The target was a MaoC-like domain-containing protein from Rhodobacterales: MSNTSYPTELPSMTLRTSAATTQSYAELTGDFNPLHLDPAFAAKTPFGQPIAHGTMSLNLLIESVARISTPALTVQDVAIKFVAPTPVGEALRTKATLTDAATGQYEVSVTRSDGVNVLEGTMRLSRKEAP

The starting binder was an antibody Fv: VH: QVQLKQSGPGLVQPSQSLSITCTVSGFSLTKYGVHWVRQSPGKGLEWLGVIFWGNIKEYNTPFTSRLSINKDNSKSQVFFKMNSLQSNDTAIYYCARSLGPGYGVIKYWGQGTLVTVSA VL: DILLTQSPVILSVSPGERVSFSCRASQSVINFLHWYQQRTNGSPRLLIKYAAISVSGIPSRFSGSGSGTDFTLSINSVESEDIADYYCQQDSLSDPTFGAGTKLELK

Predicted starting complex, target first:
Amino acid sequence: MSNTSYPTELPSMTLRTSAATTQSYAELTGDFNPLHLDPAFAAKTPFGQPIAHGTMSLNLLIESVARISTPALTVQDVAIKFVAPTPVGEALRTKATLTDAATGQYEVSVTRSDGVNVLEGTMRLSRKEAP
Amino acid sequence: QVQLKQSGPGLVQPSQSLSITCTVSGFSLTKYGVHWVRQSPGKGLEWLGVIFWGNIKEYNTPFTSRLSINKDNSKSQVFFKMNSLQSNDTAIYYCARSLGPGYGVIKYWGQGTLVTVSA
Amino acid sequence: DILLTQSPVILSVSPGERVSFSCRASQSVINFLHWYQQRTNGSPRLLIKYAAISVSGIPSRFSGSGSGTDFTLSINSVESEDIADYYCQQDSLSDPTFGAGTKLELK
């Protein structure tokens, strides 16, 4: 029996953004833009409140693959667009749906708790070969 | 310290492919994205795409069908390939790195590669 | 795509004068607007990031302001080394875009 099938849907991951998560992310990445970290600064912008670092959504998506062990999968290619900001305090949820079983291609998104996508695109996975 | 060095100038025939290698030093491709931008008299500065850590890519929409960006982390090299060139693709092509390790503002630029597509 | 409209196309000034460069976005880019200088035969040089934040190594005579759709780069006292083209760039979402530039020249 062939063991080449990919999961039809990947388990979703969630992350609730907060001042603590943006501070930790700033320290990890070196991105201290006050729009992410300072409510008084953010209040003076048209958005009016802090927004999370855009790449948090991408990292959440990559982590969702890393947690899969049956079968173990590796990311080969990711082609994405950032399509909306994430207000700090919103939760993010990943989604990945198989679109081509022969190549391991997935349609992917990361969505805010209010239903708005913040990241959209495709991802190609491969099965991690046993040693 | 941070440097991006590009393969030299190119003359390309119409409908053929452009390949440019960007060799980086002073940072790791496993942590930083490398962007590609071109500059032409007719269109000015145009962002073409980026390759991030983990082989994550974003292409400017008009170029999606003919642009490919790849890398070799161990060789500190990023490979830019664009197919089906026409005369209006004549430009200076730059590779560049973002200021921080994540997605962000571009600060460090290569020297540019003049690419001429013959008429 | 987000269109960035820079004005004027050319600025002609004398040394020591204050100049301002305008950049207007077709939709809000929040503060994801950056300014670059490009001298003849040079690569772009980042001057101001996130509308108004200083970049290390850039002379203090350069400053930026604005948010949303309207942005300004200022040089409070122009020097001869400031002869260059100046570009705004946004990266608020995917597909970053550049303005067409403003040329600064001395009288």
């Amino acid at each position: 029996m062939s063991n080449t099938s990919y999961p039809t849907e990947l388990p979703s991951m969630t992350l609730r953004t907060s001042a603590a998560t943006t501070q930790s992310y700033a320290e990890l990445t070196g991105d201290f833009n006050p729009l992410h970290l300072d409510p008084a600064f953010a209040a003076k912008t048209p958005f009016g409140q802090p927004i999370a670092h855009g790449t948090m959504s991408l990292n959440l998506l990559i982590e969702s693959v890393a947690r899969i062990s049956t079968p173990a999968l590796t990311v080969q290619d990711v082609a994405i667009k950032f399509v909306a900001p994430t207000p700090v305090g919103e939760a993010l949820r990943t989604k990945a749906t198989l679109t081509d079983a022969a190549t391991g291609q997935y349609e992917v998104s990361v969505t805010r708790s209010d239903g708005v996508n913040v990241l959209e695109g495709t991802m190609r996975l491969s099965r991690k070969e046993a040693p | 310290q941070v440097q991006l060095k590009q393969s030299g100038p190119g003359l390309v025939q119409p409908s053929q492919s452009l390949s440019i290698t960007c060799t980086v030093s002073g940072f790791s491709l496993t942590k930083y994205g490398v962007h590609w931008v071109r500059q032409s008299p007719g269109k000015g500065l145009e962002w073409l795409g980026v390759i991030f850590w983990g082989n994550i890519k974003e292409y400017n929409t008009p170029f999606t069908s003919r642009l490919s960006i790849n890398k070799d982390n161990s060789k500190s090299q990023v490979f830019f390939k664009m197919n089906s060139l026409q005369s209006n693709d004549t430009a200076i092509y730059y590779c560049a790195r973002s200021l921080g390790p994540g997605y962000g503002v571009i600060k460090y630029w290569g020297q540019g590669t003049l690419v001429t597509v013959s008429a | 795509d987000i269109l960035l409209t820079q004005s004027p196309v050319i600025l002609s000034v004398s040394p020591g004068e204050r100049v301002s460069f305008s950049c207007r976005a077709s939709q809000s880019v929040i503060n994801f607007l950056h300014w670059y200088q490009q001298r003849t035969n040079g690569s772009p040089r980042l001057l101001i990031k996130y509308a108004a934040i200083s970049v290390s190594g850039i002379p203090s005579r350069f400053s930026g302001s604005g948010s949303g759709t309207d942005f300004t780069l200022s040089i409070n006292s122009v020097e001869s080394e400031d002869i260059a083209d100046y570009y705004c760039q946004q990266d608020s979402l995917s597909d970053p875009t550049f303005g067409a530039g403003t040329k600064l020249e001395l009288k």

Binder residues are marked HC (heavy chain) or LC (light chain) and numbered sequentially along each chain; unmarked residues are the target's. The site comprised helical residues around Leu35 and from Gly54 to Ile62, a strand from Val78 to Phe82, and nearby loops. All structures and binding outcomes were computed, and none was tested experimentally.

Round 1 changed HC proline 101 to glycine, HC tyrosine 103 to phenylalanine and LC serine 54 to leucine, giving a poorer predicted binder than the start, which remained the baseline. In CDR-H3, the proline had rested against Thr29 and the tyrosine against Thr55 and Phe82; the serine had no stable contact. The variant could not be placed reliably, perhaps because glycine loosened the loop.

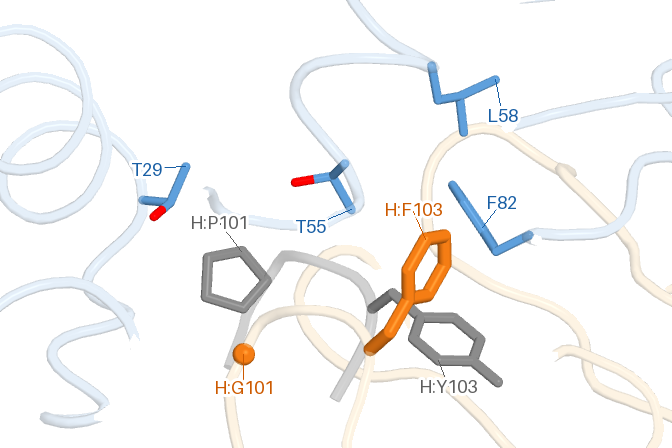
HC Tyr103 to Phe and HC Pro101 to Gly near Thr29, Thr55 and Phe82, with old side chains gray, new ones orange and target residues blue. These views use one predicted model apiece and draw its polar contacts as dashes; the text goes by what most predictions agree on, which may be fewer bonds.

Round 2 mutated HC glutamate 58 to leucine, LC isoleucine 30 to phenylalanine and LC leucine 93 to valine. Predicted binding was poorer, and the pose uncertain. The glutamate had only grazed Ile80 and Phe82, but the isoleucine (CDR-L1) had met Leu35 and the leucine (CDR-L3) Val83 and Ala84. Resizing these side chains may have spoiled their fit.

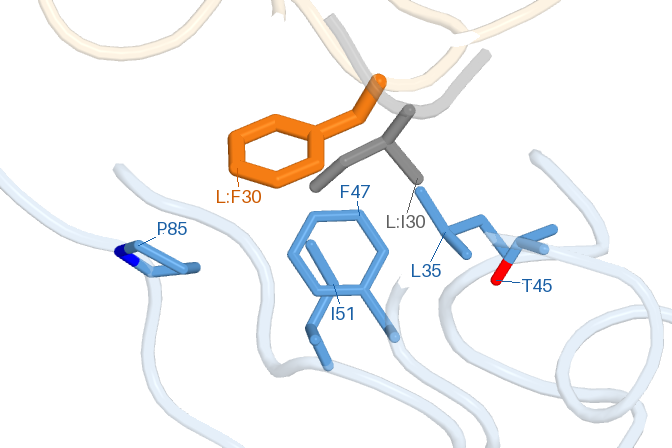
LC Ile30 to Phe beside Leu35, Phe47 and Ile51.

In round 3, HC isoleucine 56 to valine, HC lysine 57 to asparagine and LC tyrosine 50 to arginine made a poorer predicted binder. In CDR-H2, the isoleucine had nestled among Leu58, Ile62 and Val78, while the lysine formed a salt bridge with Asp77 and backbone hydrogen bonds with Val78 and Ile80. The tyrosine (CDR-L2) had touched Asn33. No dependable pose showed which change mattered.

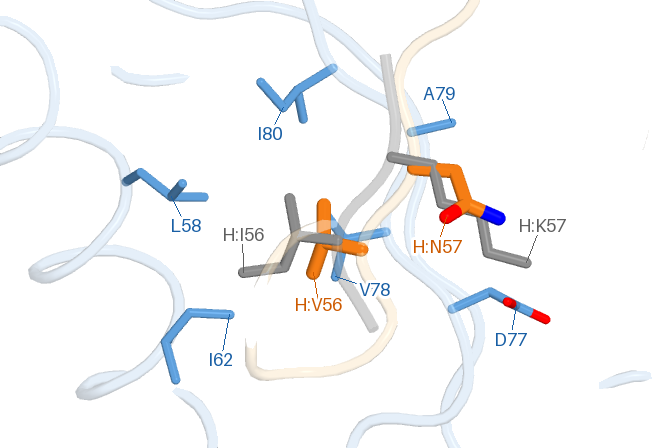
HC Ile56 to Val and HC Lys57 to Asn, overlaid on the baseline pose near Leu58, Ile62 and Asp77.

Round 4 combined HC glutamate 58 to alanine, HC tyrosine 103 to phenylalanine and LC aspartate 95 to proline. This was a poorer predicted binder, with an unresolved binding mode. The aspartate, in CDR-L3, had formed a salt bridge with Lys81, which proline cannot do.

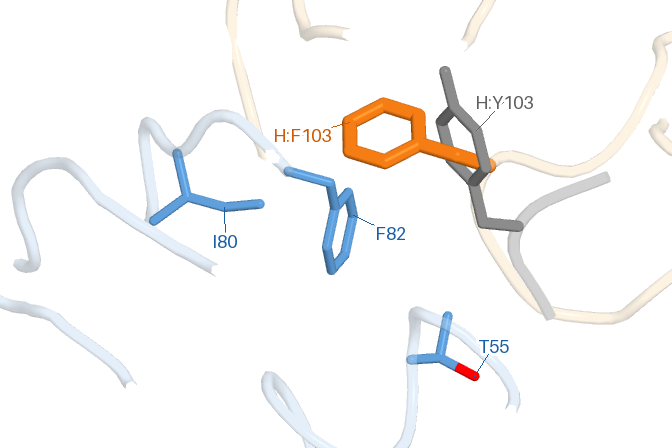
HC Tyr103 to Phe with Thr55, Ile80 and Phe82.

HC lysine 57 to histidine, HC proline 101 to isoleucine and LC asparagine 31 to leucine followed in round 5, and predicted binding was poorer. The asparagine had hydrogen-bonded to Asn33 and lain against Leu35. Leucine's side chain cannot make that bond, and histidine would pair less readily with Asp77, though the new pose was unreliable.

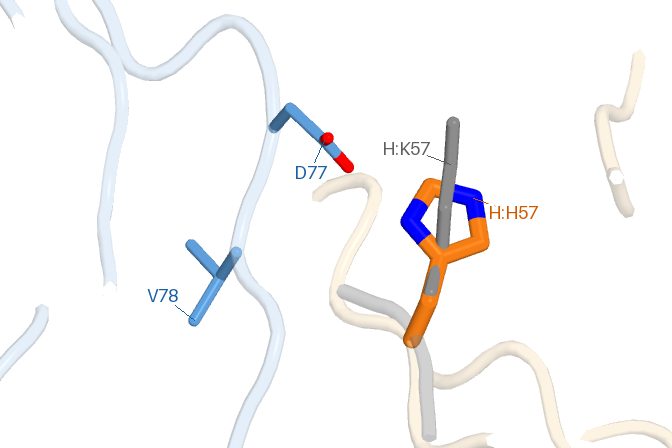
HC Lys57 to His near Asp77 and Val78.

Round 6 introduced HC glycine 54 to lysine, HC isoleucine 56 to threonine and LC leucine 93 to methionine, yielding a poorer predicted binder that could not be positioned with confidence. The glycine had made no lasting contact. Threonine probably offered too little hydrocarbon to the patch around Leu58.

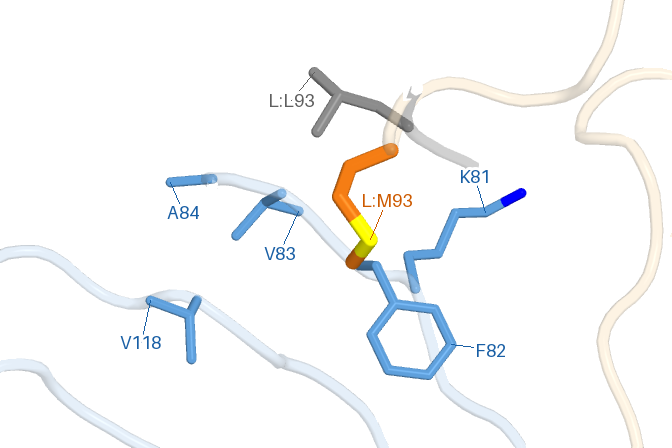
LC Leu93 to Met, superimposed on the baseline pose beside Val83 and Ala84.

Round 7 changed LC asparagine 31 to glutamate, LC serine 94 to aspartate and LC aspartate 95 to glutamate. The result was a poorer predicted binder with no clear pose. The serine had hydrogen-bonded to the Phe82 backbone through both its backbone and its hydroxyl, an arrangement aspartate may have disturbed.

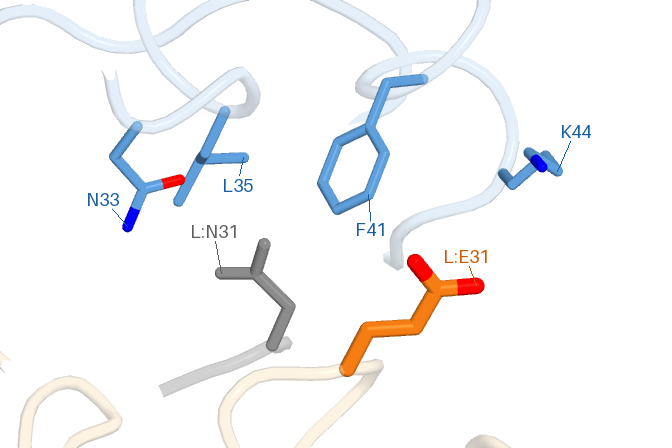
LC Asn31 to Glu near Asn33, Leu35 and Phe41.

With HC tryptophan 53 to tyrosine, HC isoleucine 56 to glutamate and LC serine 28 to glutamate, round 8 produced a poorer predicted binder. The tryptophan had leaned on Thr55, and the serine had brushed Pro46. The pose was doubtful, but burying a charge among Leu58, Ile62 and Val78 was a plausible cost.

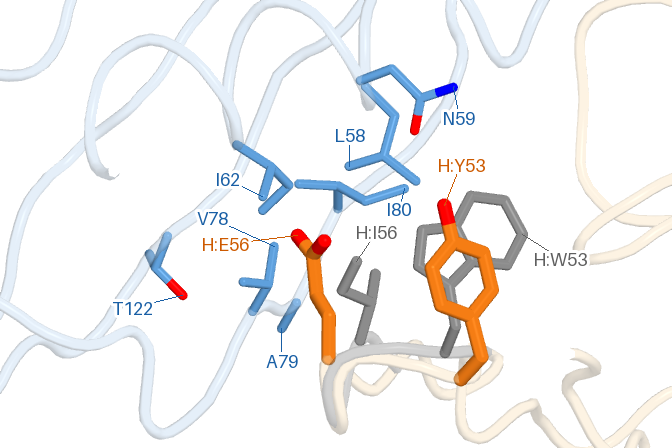
HC Ile56 to Glu and HC Trp53 to Tyr, overlaid on the baseline pose near Leu58, Ile62 and Val78.

Round 9 brought HC glutamate 58 to asparagine, LC serine 92 to leucine and LC aspartate 95 to proline. Predicted binding was poorer and the placement unsure. The first two positions had contributed little contact, while proline again removed the charge facing Lys81.

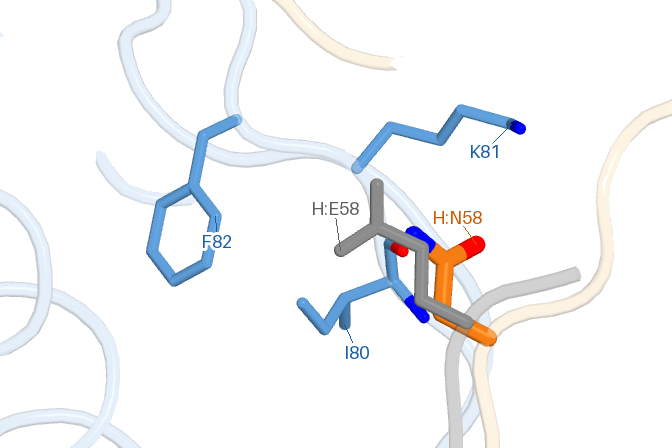
HC Glu58 to Asn, placed on the baseline pose along Ile80, Lys81 and Phe82.

In round 10, HC tyrosine 103 to tryptophan, LC leucine 93 to arginine and LC serine 94 to valine gave a poorer predicted binder, without a trustworthy pose. Tryptophan may have crowded Phe82, arginine brought charge to nonpolar Val83 and Ala84, and valine lacked serine's hydroxyl.

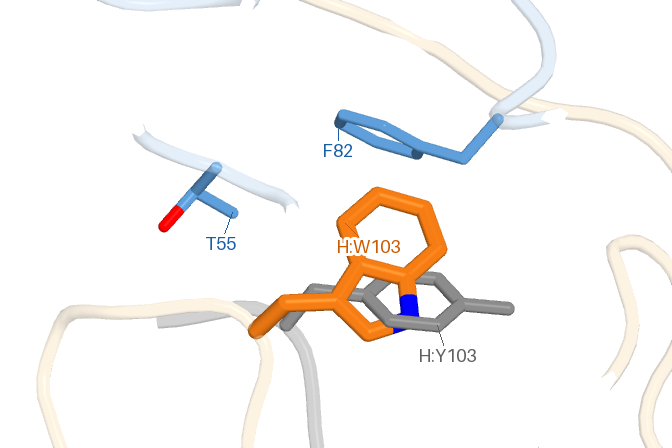
HC Tyr103 to Trp beside Thr55 and Phe82.

Round 11 mutated HC serine 98 to aspartate, HC glycine 102 to threonine and HC tyrosine 103 to phenylalanine, all in CDR-H3. This better predicted binder became the baseline. HC Thr102 reached Asp31, whereas glycine had made no stable contact; HC Asp98, like serine, made none. HC Phe103 left Thr55 and only skimmed Phe82, and having appeared in two poorer variants, it could not be credited alone. Elsewhere, LC Ile30 picked up Thr45 and LC Asn31 picked up Phe41, while LC Ile53 lost Pro34.

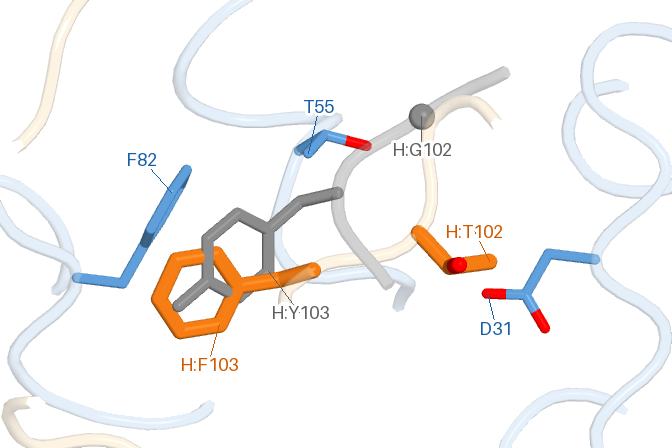
HC Tyr103 to Phe and HC Gly102 to Thr with Asp31, Thr55 and Phe82.

Round 12 changed HC glycine 33 to phenylalanine, HC glutamate 58 to serine and LC isoleucine 30 to leucine. It was a far better predicted binder, and all three mutations were carried forward. HC Phe33, in CDR-H1, covered Thr55, where glycine had offered nothing. HC Ser58 traded glutamate's contact with Lys81 for a hydrogen bond to the Ile80 backbone. LC Leu30 kept Leu35 and Phe47 and exchanged Thr45 for Pro46.

Unchanged HC Phe52 now settled against Leu58, Ile80 and Phe82. The added nonpolar burial apparently outweighed losing the HC Lys57 salt bridge and the hydrogen bond from HC Asn55 to the Gln76 backbone.

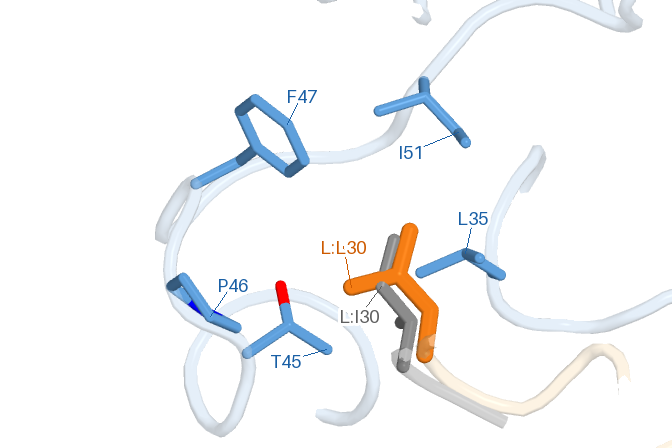
LC Ile30 to Leu among Leu35, Thr45, Pro46 and Phe47.

HC phenylalanine 52 to tryptophan, HC isoleucine 56 to leucine and LC serine 94 to lysine, in round 13, made a far poorer predicted binder, and the baseline stood. No reliable pose emerged. The two HC residues had shared Leu58 and Ile80, so reshaping both may have broken a close fit. Lysine also removed the hydroxyl that bonded to Phe82 and put positive charge near Lys81.

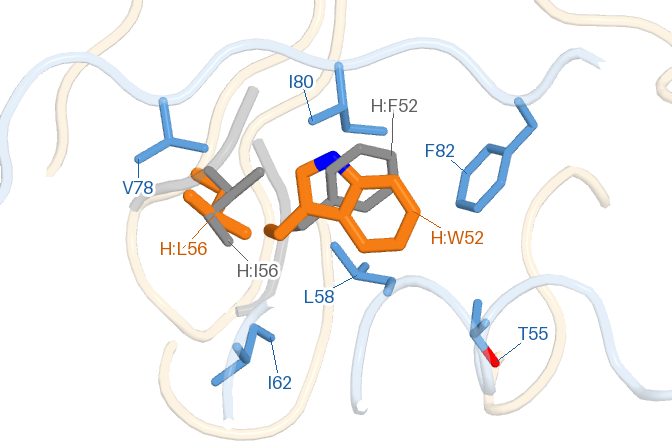
HC Ile56 to Leu and HC Phe52 to Trp, overlaid on the baseline pose near Leu58, Ile80 and Phe82.

Round 14 changed HC tryptophan 53 to leucine, HC proline 101 to arginine and HC phenylalanine 103 to leucine, giving a better predicted binder that replaced the baseline. HC Arg101 retained Thr29 and added a backbone hydrogen bond to Thr55; proline's missing amide hydrogen may explain the difference, although glycine and isoleucine there had accompanied poorer outcomes. HC Leu103 kept Phe82 and gained Gly54, and LC Ser94 drew closer to Phe82. There were losses too: tryptophan had spanned Thr55, Leu58, Asn59 and Ile62, whereas HC Leu53 just grazed Ile62, and HC Thr102 left Asp31.

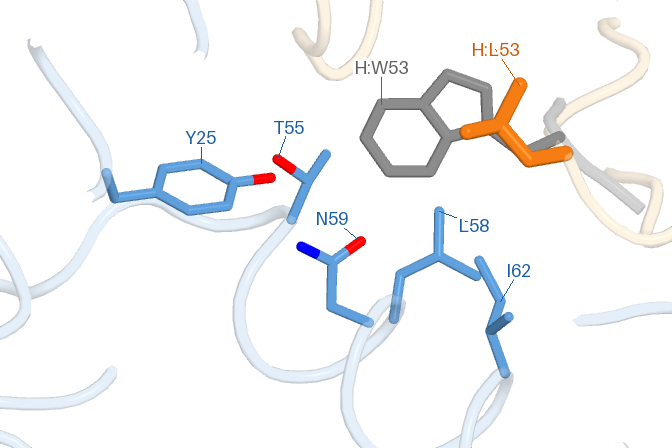
HC Trp53 to Leu near Thr55, Leu58, Asn59 and Ile62.

That design, combining rounds 11, 12 and 14, was the best overall and a far better predicted binder than the start, with a confidently modelled interface: VH: QVQLKQSGPGLVQPSQSLSITCTVSGFSLTKYFVHWVRQSPGKGLEWLGVIFLGNIKSYNTPFTSRLSINKDNSKSQVFFKMNSLQSNDTAIYYCARDLGRTLGVIKYWGQGTLVTVSA VL: DILLTQSPVILSVSPGERVSFSCRASQSVLNFLHWYQQRTNGSPRLLIKYAAISVSGIPSRFSGSGSGTDFTLSINSVESEDIADYYCQQDSLSDPTFGAGTKLELK

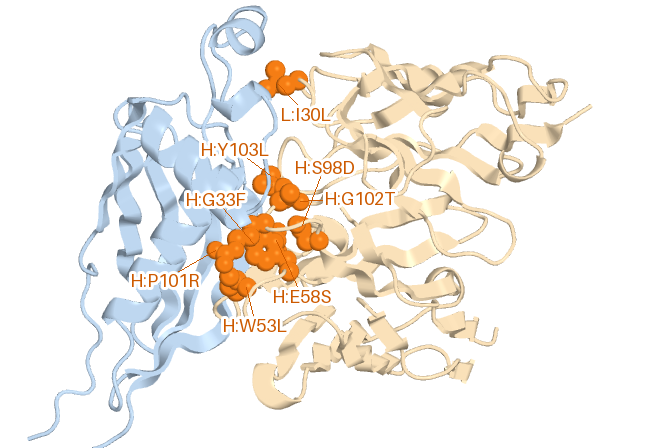
The final complex, with the target pale blue, the binder pale orange and side chains differing from the start as orange spheres.

Because every mutation came with others, individual preferences remained inferences. The predictions favored nonpolar cover from Gly54 to Ile62 and across Val78, Ile80 and Phe82: phenylalanine at HC 33 and 52, isoleucine at HC 56 and leucine at HC 103. They also favored hydrogen bonds along the strand, from the backbones of HC Lys57 and HC Tyr59, small hydroxyl side chains at HC 58 and LC 94, and the backbone of HC Arg101 to helical Thr55. Lys81 paired with LC Asp95 and framework HC Thr61. LC Leu30 and LC Phe32 covered Leu35, LC Leu93 covered Val83 and Ala84, and polar LC Asn31 and LC Tyr50 met Asn33 and Asp31.

The Asp77 salt bridge and the bulk of HC Trp53 appeared dispensable. The predictions argued against polar or reshaped side chains at HC 56, and against replacing LC Asn31 or LC 93 to 95, since every variant that did so was a poorer predicted binder.